Q: The target is a cupin domain-containing protein from Lactobacillales.

Target sequence: MAFDFSDRGKKPVVENIVDWTKANENFRTTVWTGEKLQMTLMTIEPDDEMGLEVHKGIDQLYVIVSGNGTCQVGPAKDNFEVETEISEFSAVFVPANMWHNIINKGSEPLKMYTLYSDTDHLPGTVHKTREEAENDPNEQH

Starting nanobody, numbered sequentially: QVQLVESGGGLVQAEGSLRLSCLVSGDDVILGGIGWYRQAPGKQREFVARIFSDGSISYADSVRGRFTISKDNSKKTLYLQMGSLQPEDTAVYYCRLNFMRLYWGQGTQVTVSS

Predicted complex (target, then binder):
């Protein structure tokens, strides 16, 4: 049974989050955009990283579904309060305005789902690769 | 505005060496995840070497043992020391910085003659 990866926000959705996340092959697939909550599924390829970034006014939750990595979270781009290994079912809570990164130095894809406390991406946004995300004119931060 | 400028490319004979540099400029920029990619004619851009945001290093299998990546944070410069160059290393080499967003340089041509 194939998953529906379309952004079904503002409609009730029930899916197995583990299987849904594992089935995602894109760097980012935005699957549900509501009024106050947005969910994406993410895959970080081996020998790559999400990239050091900060989201103003938005809390984030990242839940690792498969793979291993390292996370960094801190109040400044060069000052991390957290720098630790993460693995299956690690939950990474990133308060609004904190710098963060997730690094995949392993040989397997790092798969996770994310929750944002507000809309961070246009509804239905899909980026097959990290480069597509950075070239998307709608991803100005 | 962040800008990346590569230099050090050129023509070199097989088994030769080159050192590429990538100067990063801009306000409030740090060298986060930064690395080298290359694109040969008619091929897709491919990963060469990367320094992750935590300082660890990764190389593509095709260059492991021949290339050495390094950076100087005070000069905001990334380097690629390329040794034992072969004709298949011929490509445009691009610097990529992963900080807030991806930034790419304009590329520098490396041509390895047999």
């Amino acid at each position: 049974m194939a998953f529906d990866f379309s952004d079904r926000g503002k409609k009730p959705v029930v899916e197995n989050i583990v299987d849904w996340t594992k089935a995602n092959e894109n760097f980012r697939t935005t699957v549900w955009t509501g009024e106050k909550l947005q969910m994406t599924l993410m895959t970080i390829e081996p020998d790559d990283e999400m990239g050091l970034e900060v989201h103003k006014g938005i809390d984030q939750l990242y839940v690792i579904v498969s793979g291993n990595g390292t996370c960094q979270v801190g109040p400044a781009k060069d000052n991390f309060e957290v720098e630790t290994e993460i693995s299956e079912f690690s939950a990474v809570f990133v308060p609004a305005n904190m710098w963060h990164n997730i690094i995949n130095k392993g040989s397997e894809p790092l798969k996770m789902y994310t929750l944002y406390s507000d809309t961070d991406h246009l509804p239905g946004t899909v980026h097959k690769t990290r480069e597509e995300a950075e070239n998307d004119p709608n991803e100005q931060h | 505005q962040v800008q990346l400028v590569e230099s050090g490319g050129g023509l070199v004979q097989a088994e030769g060496s080159l050192r590429l540099s990538c100067l990063v400029s801009g306000d409030d920029v740090i060298l986060g995840g930064i690395g080298w990619y290359r694109q040969a004619p008619g091929k897709q851009r491919e990963f060469v070497a990367r320094i992750f945001s935590d300082g660890s290093i990764s190389y593509a299998d095709s260059v492991r043992g021949r290339f050495t990546i390094s950076k100087d944070n005070s000069k905001k410069t990334l380097y690629l020391q390329m040794g034992s160059l072969q004709p298949e290393d011929t490509a445009v080499y691009y610097c990529r910085l992963n900080f807030m967003r991806l930034y790419w340089g304009q590329g520098t041509q490396v041509t390895v003659s047999s």

A: All structures and outcomes here are computed predictions, not laboratory measurements.

Q: The first mutant has R to H at position 50 and R to P at position 101. The binder's R50 hydrogen-bonds to the target's D47 backbone, while R101 grazes R130 and E134. Does predicted binding go down?

A: Yes, it drops, and no reliable pose emerges. Histidine may lack the reach, or proline may distort CDR3.

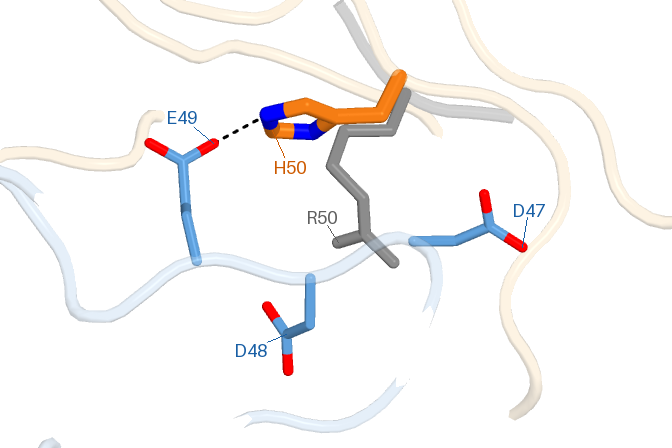
R to H at position 50 near target D47, D48 and E49, with old side chains gray, new ones orange and target residues blue. Throughout, dashed lines are the polar contacts of just the one model drawn; the text follows the consensus of the predictions, so the two can differ.

Q: Consider S to T at position 56, which brushes target K105, and R to K at position 101, beside target R130 and E134. Does this raise, lower or preserve predicted binding?

A: It roughly preserves it. T56 still skims K105 and K101 skims E134, so these mild, peripheral replacements probably matter little. The starting design remains the current lead.

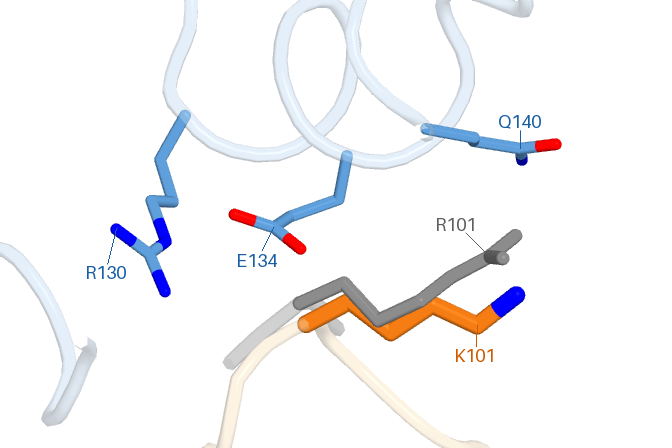
R to K at position 101 near target R130, E134 and Q140.

Q: Next come R to S at position 96, salt-bridged to target D48, and L to R at position 102, which lies against target R130, E131 and E134. True or false: this mutant is predicted to bind less tightly than the current lead.

A: False; it is predicted to bind far more tightly, and both replacements carry forward. S96 makes no stable contact, but R102 takes over the D48 bridge while resting on R130 and E134. Binder R50 also gains a bridge to target E49. Better charge pairing with this acidic patch may explain the gain.

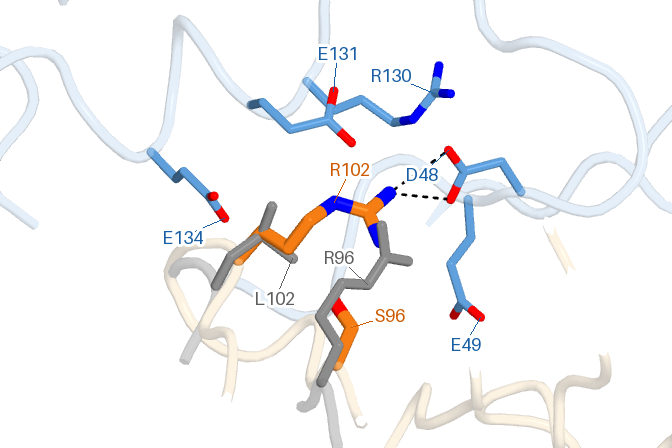
L to R at position 102 and R to S at position 96 near target D48, E49 and R130.

Q: Take D to Y at position 28, whose backbone hydrogen-bonds to target K77, and F to P at position 52, which covers target D47, D48, E49, I103 and K105. Is predicted binding less or more avid?

A: Much less avid, with no trustworthy placement. Losing the broad phenyl ring is a plausible cause, though tyrosine also removes a negative charge near K77.

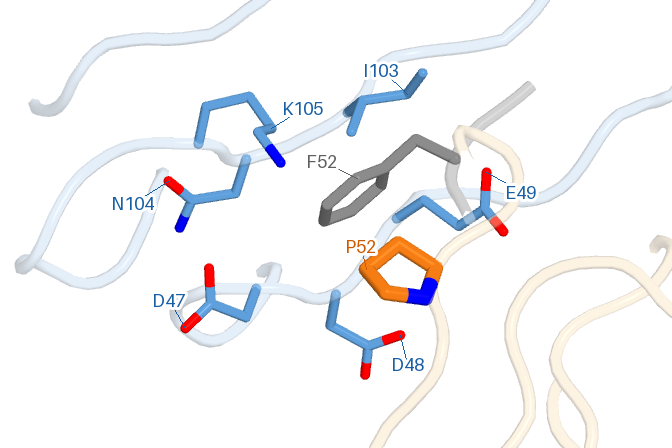
F to P at position 52 near target D47, D48, E49, I103 and K105.

Q: Binder R50 now bridges target D48 and E49, and N98 hydrogen-bonds to E49's backbone beside G51. Which direction does predicted binding move with R to K at position 50 and N to F at position 98?

A: Sharply downward, leaving the pose uncertain. Lysine keeps the charge but offers fewer hydrogen bonds, and phenylalanine may crowd a polar site.

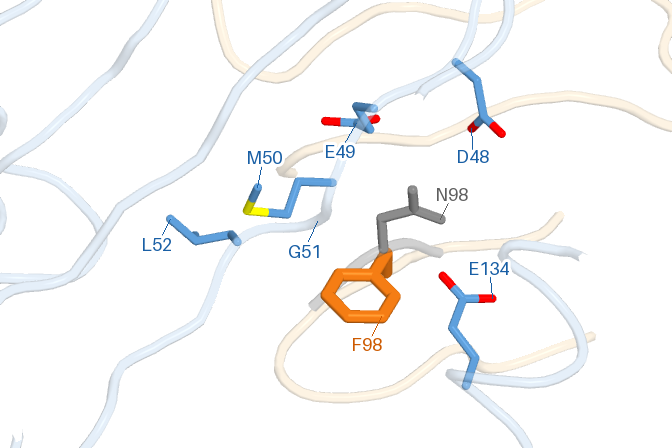
N to F at position 98 near target E49, M50, G51 and L52.

Q: Binder S53 hydrogen-bonds to target Q72 and N101, and S58 to D47. If I introduce S to T at position 53 and S to P at position 58, does modelled binding go down?

A: No, it goes up, making this the current lead. T53 keeps both partners and adds contact with target L52, while P58 sits against D47. Extra packing or a stiffer backbone could outweigh the lost bridge between binder R50 and target E49.

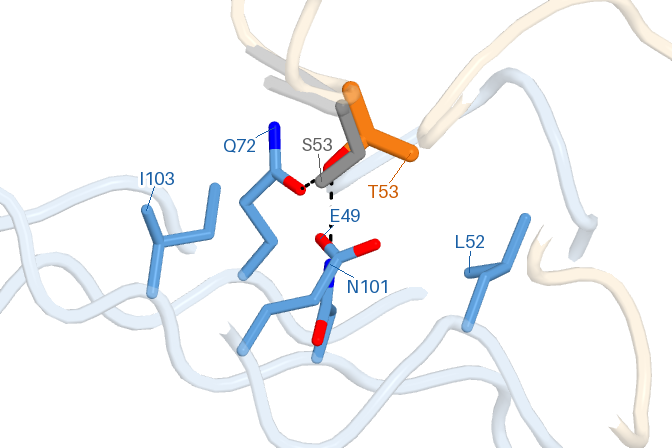
S to T at position 53 near target L52, Q72 and N101.

Q: Consider F to W at position 52, spanning target D47 to E49, I103 and K105, and S to E at position 56, just within reach of K105. What happens to predicted binding?

A: It falls steeply, and the model cannot settle on a pose. Tryptophan may be too large, or glutamate may be unwelcome near an acidic surface.

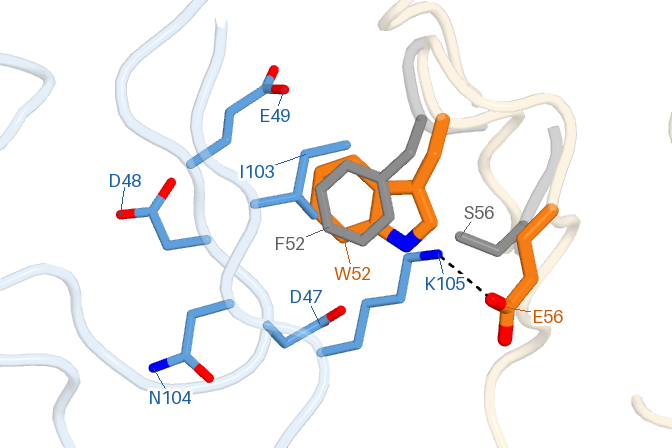
F to W at position 52 and S to E at position 56 near target D47, I103 and K105.

Q: Now try S to R at position 96, which has no stable contact, and R to G at position 101, which hydrogen-bonds to target Q140. True or false: predicted binding is weaker.

A: False; it is stronger, and both replacements join the current lead. The restored R96 bridges target D48 and leans on R130 despite their like charges, while G101 only brushes E53. Binder R50 regains E49, N98 pairs backbones with target L52, and R102 reaches F27. Glycine may let the loop settle, though the arginine could equally be responsible.

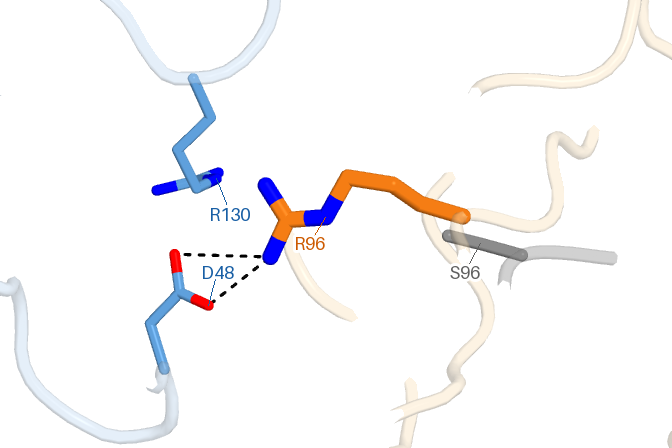
S to R at position 96 near target D48 and R130.

Q: Binder R50 bridges target D48 and E49. R102 touches target F27, R130 and E134 and hydrogen-bonds to E49's backbone. With R to H at position 50 and R to D at position 102, is predicted binding less or more avid?

A: Far less avid. H50 keeps only a hydrogen bond to E49, and D102 loses F27 and the backbone bond. Stripping two positive charges from an acidic region probably hurts.

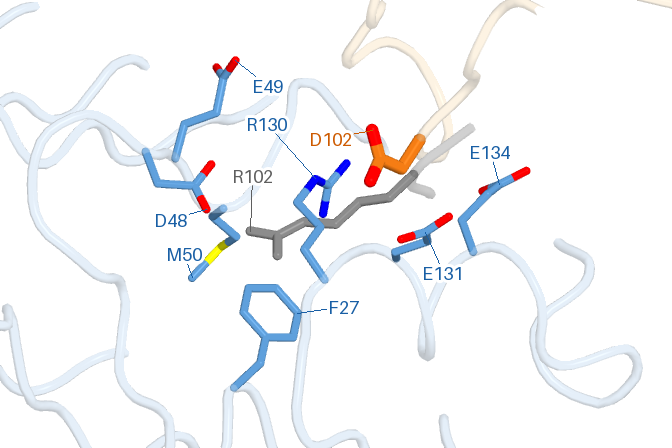
R to D at position 102 near target F27, E49, R130 and E134.

Q: Binder P58 rests on target D47, and N98 hydrogen-bonds to D48 and the backbones of E49 and L52. Where does predicted binding go with P to W at position 58 and N to S at position 98?

A: Steeply downward, and the pose shifts. W58 hydrogen-bonds to D47, but S98 only skims target E49 to L52. Serine seems too short to sustain the network, though tryptophan's bulk may contribute.

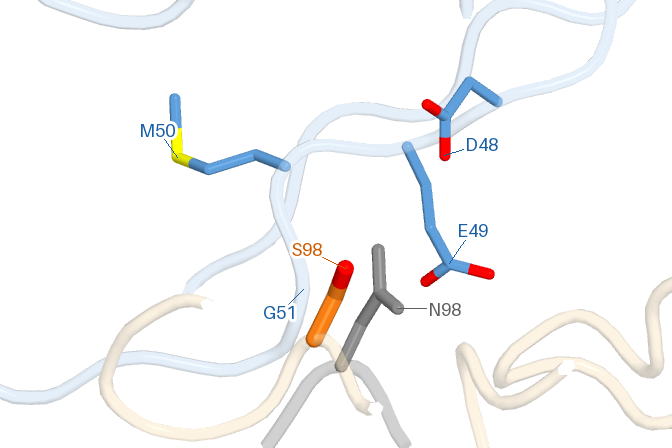
N to S at position 98 near target D48, E49, M50 and G51.

Q: Binder I34 lightly touches target E49, as G101 does E53. If I introduce I to R at position 34 and G to M at position 101, does predicted binding go down?

A: Yes, it drops greatly, with no dependable pose. Such faint contacts don't explain it; arginine might disturb the nanobody's own packing.

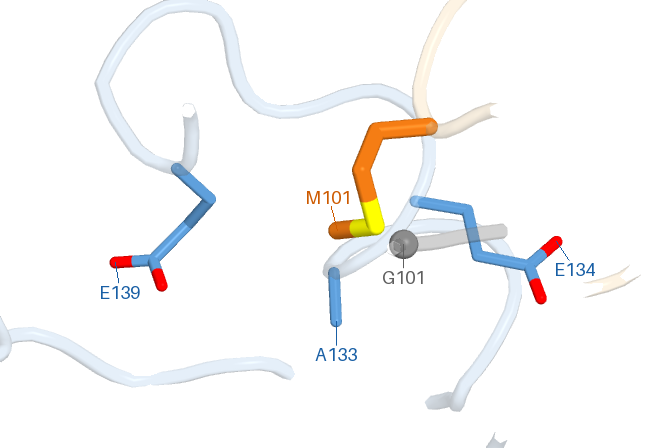
G to M at position 101 near target A133, E134 and E139.

Q: Consider T to R at position 53, hydrogen-bonded to target Q72 and N101, and S to K at position 56, at the edge of target K105. Does this raise, lower or preserve predicted binding?

A: It lowers it greatly, and the docking becomes unclear. Arginine may not fit where small hydroxyl residues do, and lysine could repel K105.

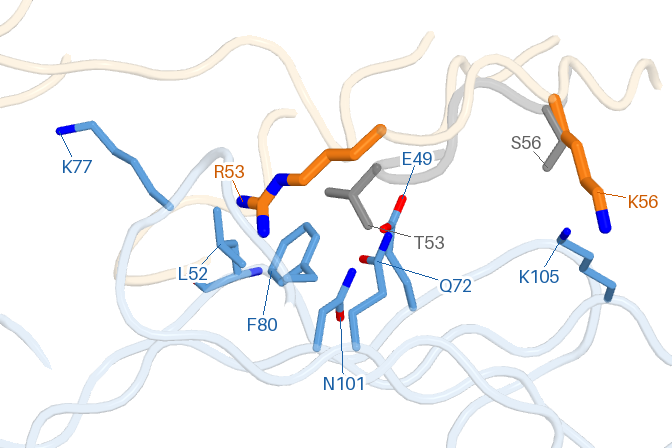
T to R at position 53 and S to K at position 56, overlaid on the earlier pose near target Q72, N101 and K105.

Q: Binder D54 bridges target K105 and touches I103 near E83, while F99 nestles against target L52, K77 and W99. True or false: D to L at position 54 with F to G at position 99 weakens predicted binding.

A: True, severely, and no convincing complex forms. Losing either the salt bridge or the aromatic packing could be responsible.

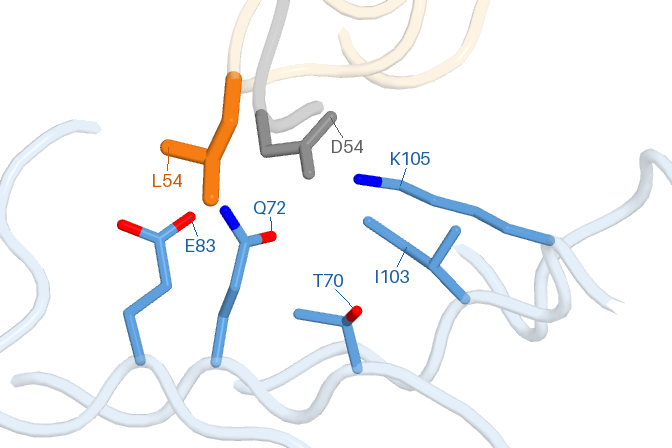
D to L at position 54, overlaid on the earlier pose near target E83, I103 and K105.

Q: Take I to S at position 30, against target L52 and K77, and R to I at position 102, against target F27, E49, R130 and E134. Is predicted binding less or more avid?

A: Much less avid. S30 retains only K77, and I102 only R130 and E134. Binder R50 also loses its bridge to E49. Both shorter side chains seem to leave the interface underfilled.

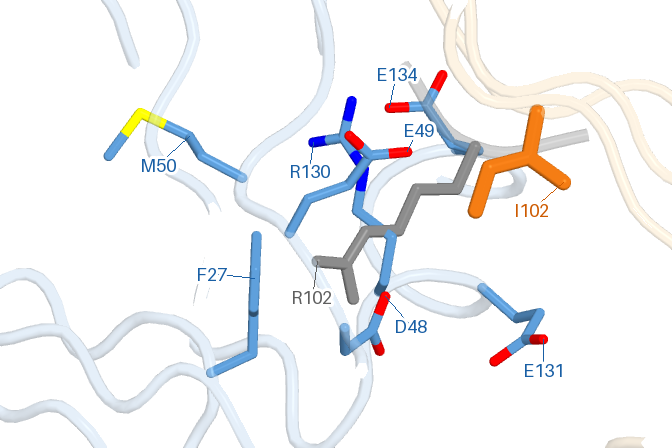
R to I at position 102 near target F27, E49, R130 and E134.

Q: Which direction does predicted binding move with P to H at position 58, on target D47, and R to Y at position 102, on target F27, E49, R130 and E134?

A: Downward. H58 hydrogen-bonds to D47 and touches K105. Y102 keeps F27, R130 and E134, adds A133 and bonds to M50's backbone, but binder N98 loses its pairing with target L52. Tyrosine may supply arginine's reach while missing its charge.

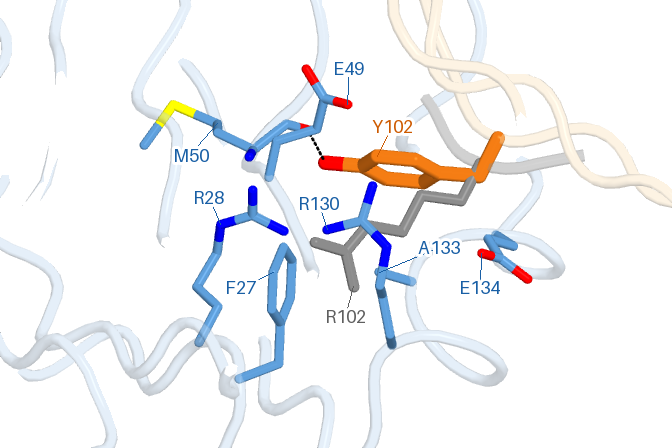
R to Y at position 102 near target F27, M50, R130, A133 and E134.

Q: Which design comes out best overall?

A: The eighth mutant, with T53, P58, G101, R102 and the restored R96. It is predicted to bind far better than the starting design, with a confidently modelled interface.

Final sequence: QVQLVESGGGLVQAEGSLRLSCLVSGDDVILGGIGWYRQAPGKQREFVARIFTDGSIPYADSVRGRFTISKDNSKKTLYLQMGSLQPEDTAVYYCRLNFMGRYWGQGTQVTVSS

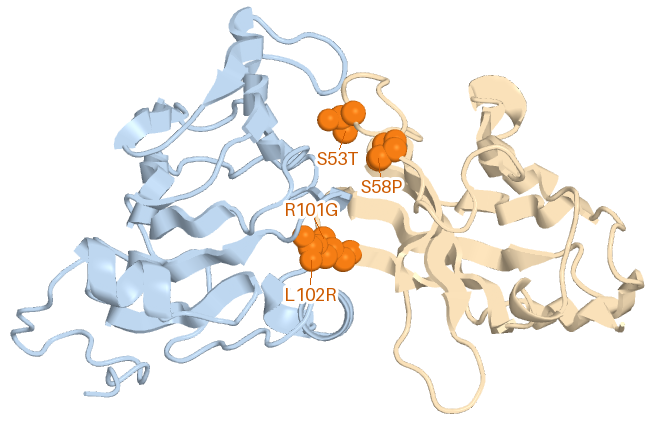
The final complex, with the target pale blue, the binder pale orange and side chains differing from the start as orange spheres.

Q: What does this target want from a binder?

A: The predictions favor arginines at binder positions 50, 96 and 102, around the target's acidic D48 and E49. They favor hydrophobic packing from binder F52 over target D47 to E49 and I103, and from I30, F99 and M100 across the target's L52, K77 and W99 patch. Binder N98 supplies hydrogen bonds, a small hydroxyl at 53 meets target Q72 and N101, and binder D28 and D54 pair with target K77 and K105. The best design also has compact residues at 58 and 101.

The predictions argue against replacing R50 or R102, resizing F52 or N98, stripping F99, and adding bulk at 53 or charge at 56. Every mutant carries two replacements, so the role of any single position remains an inference.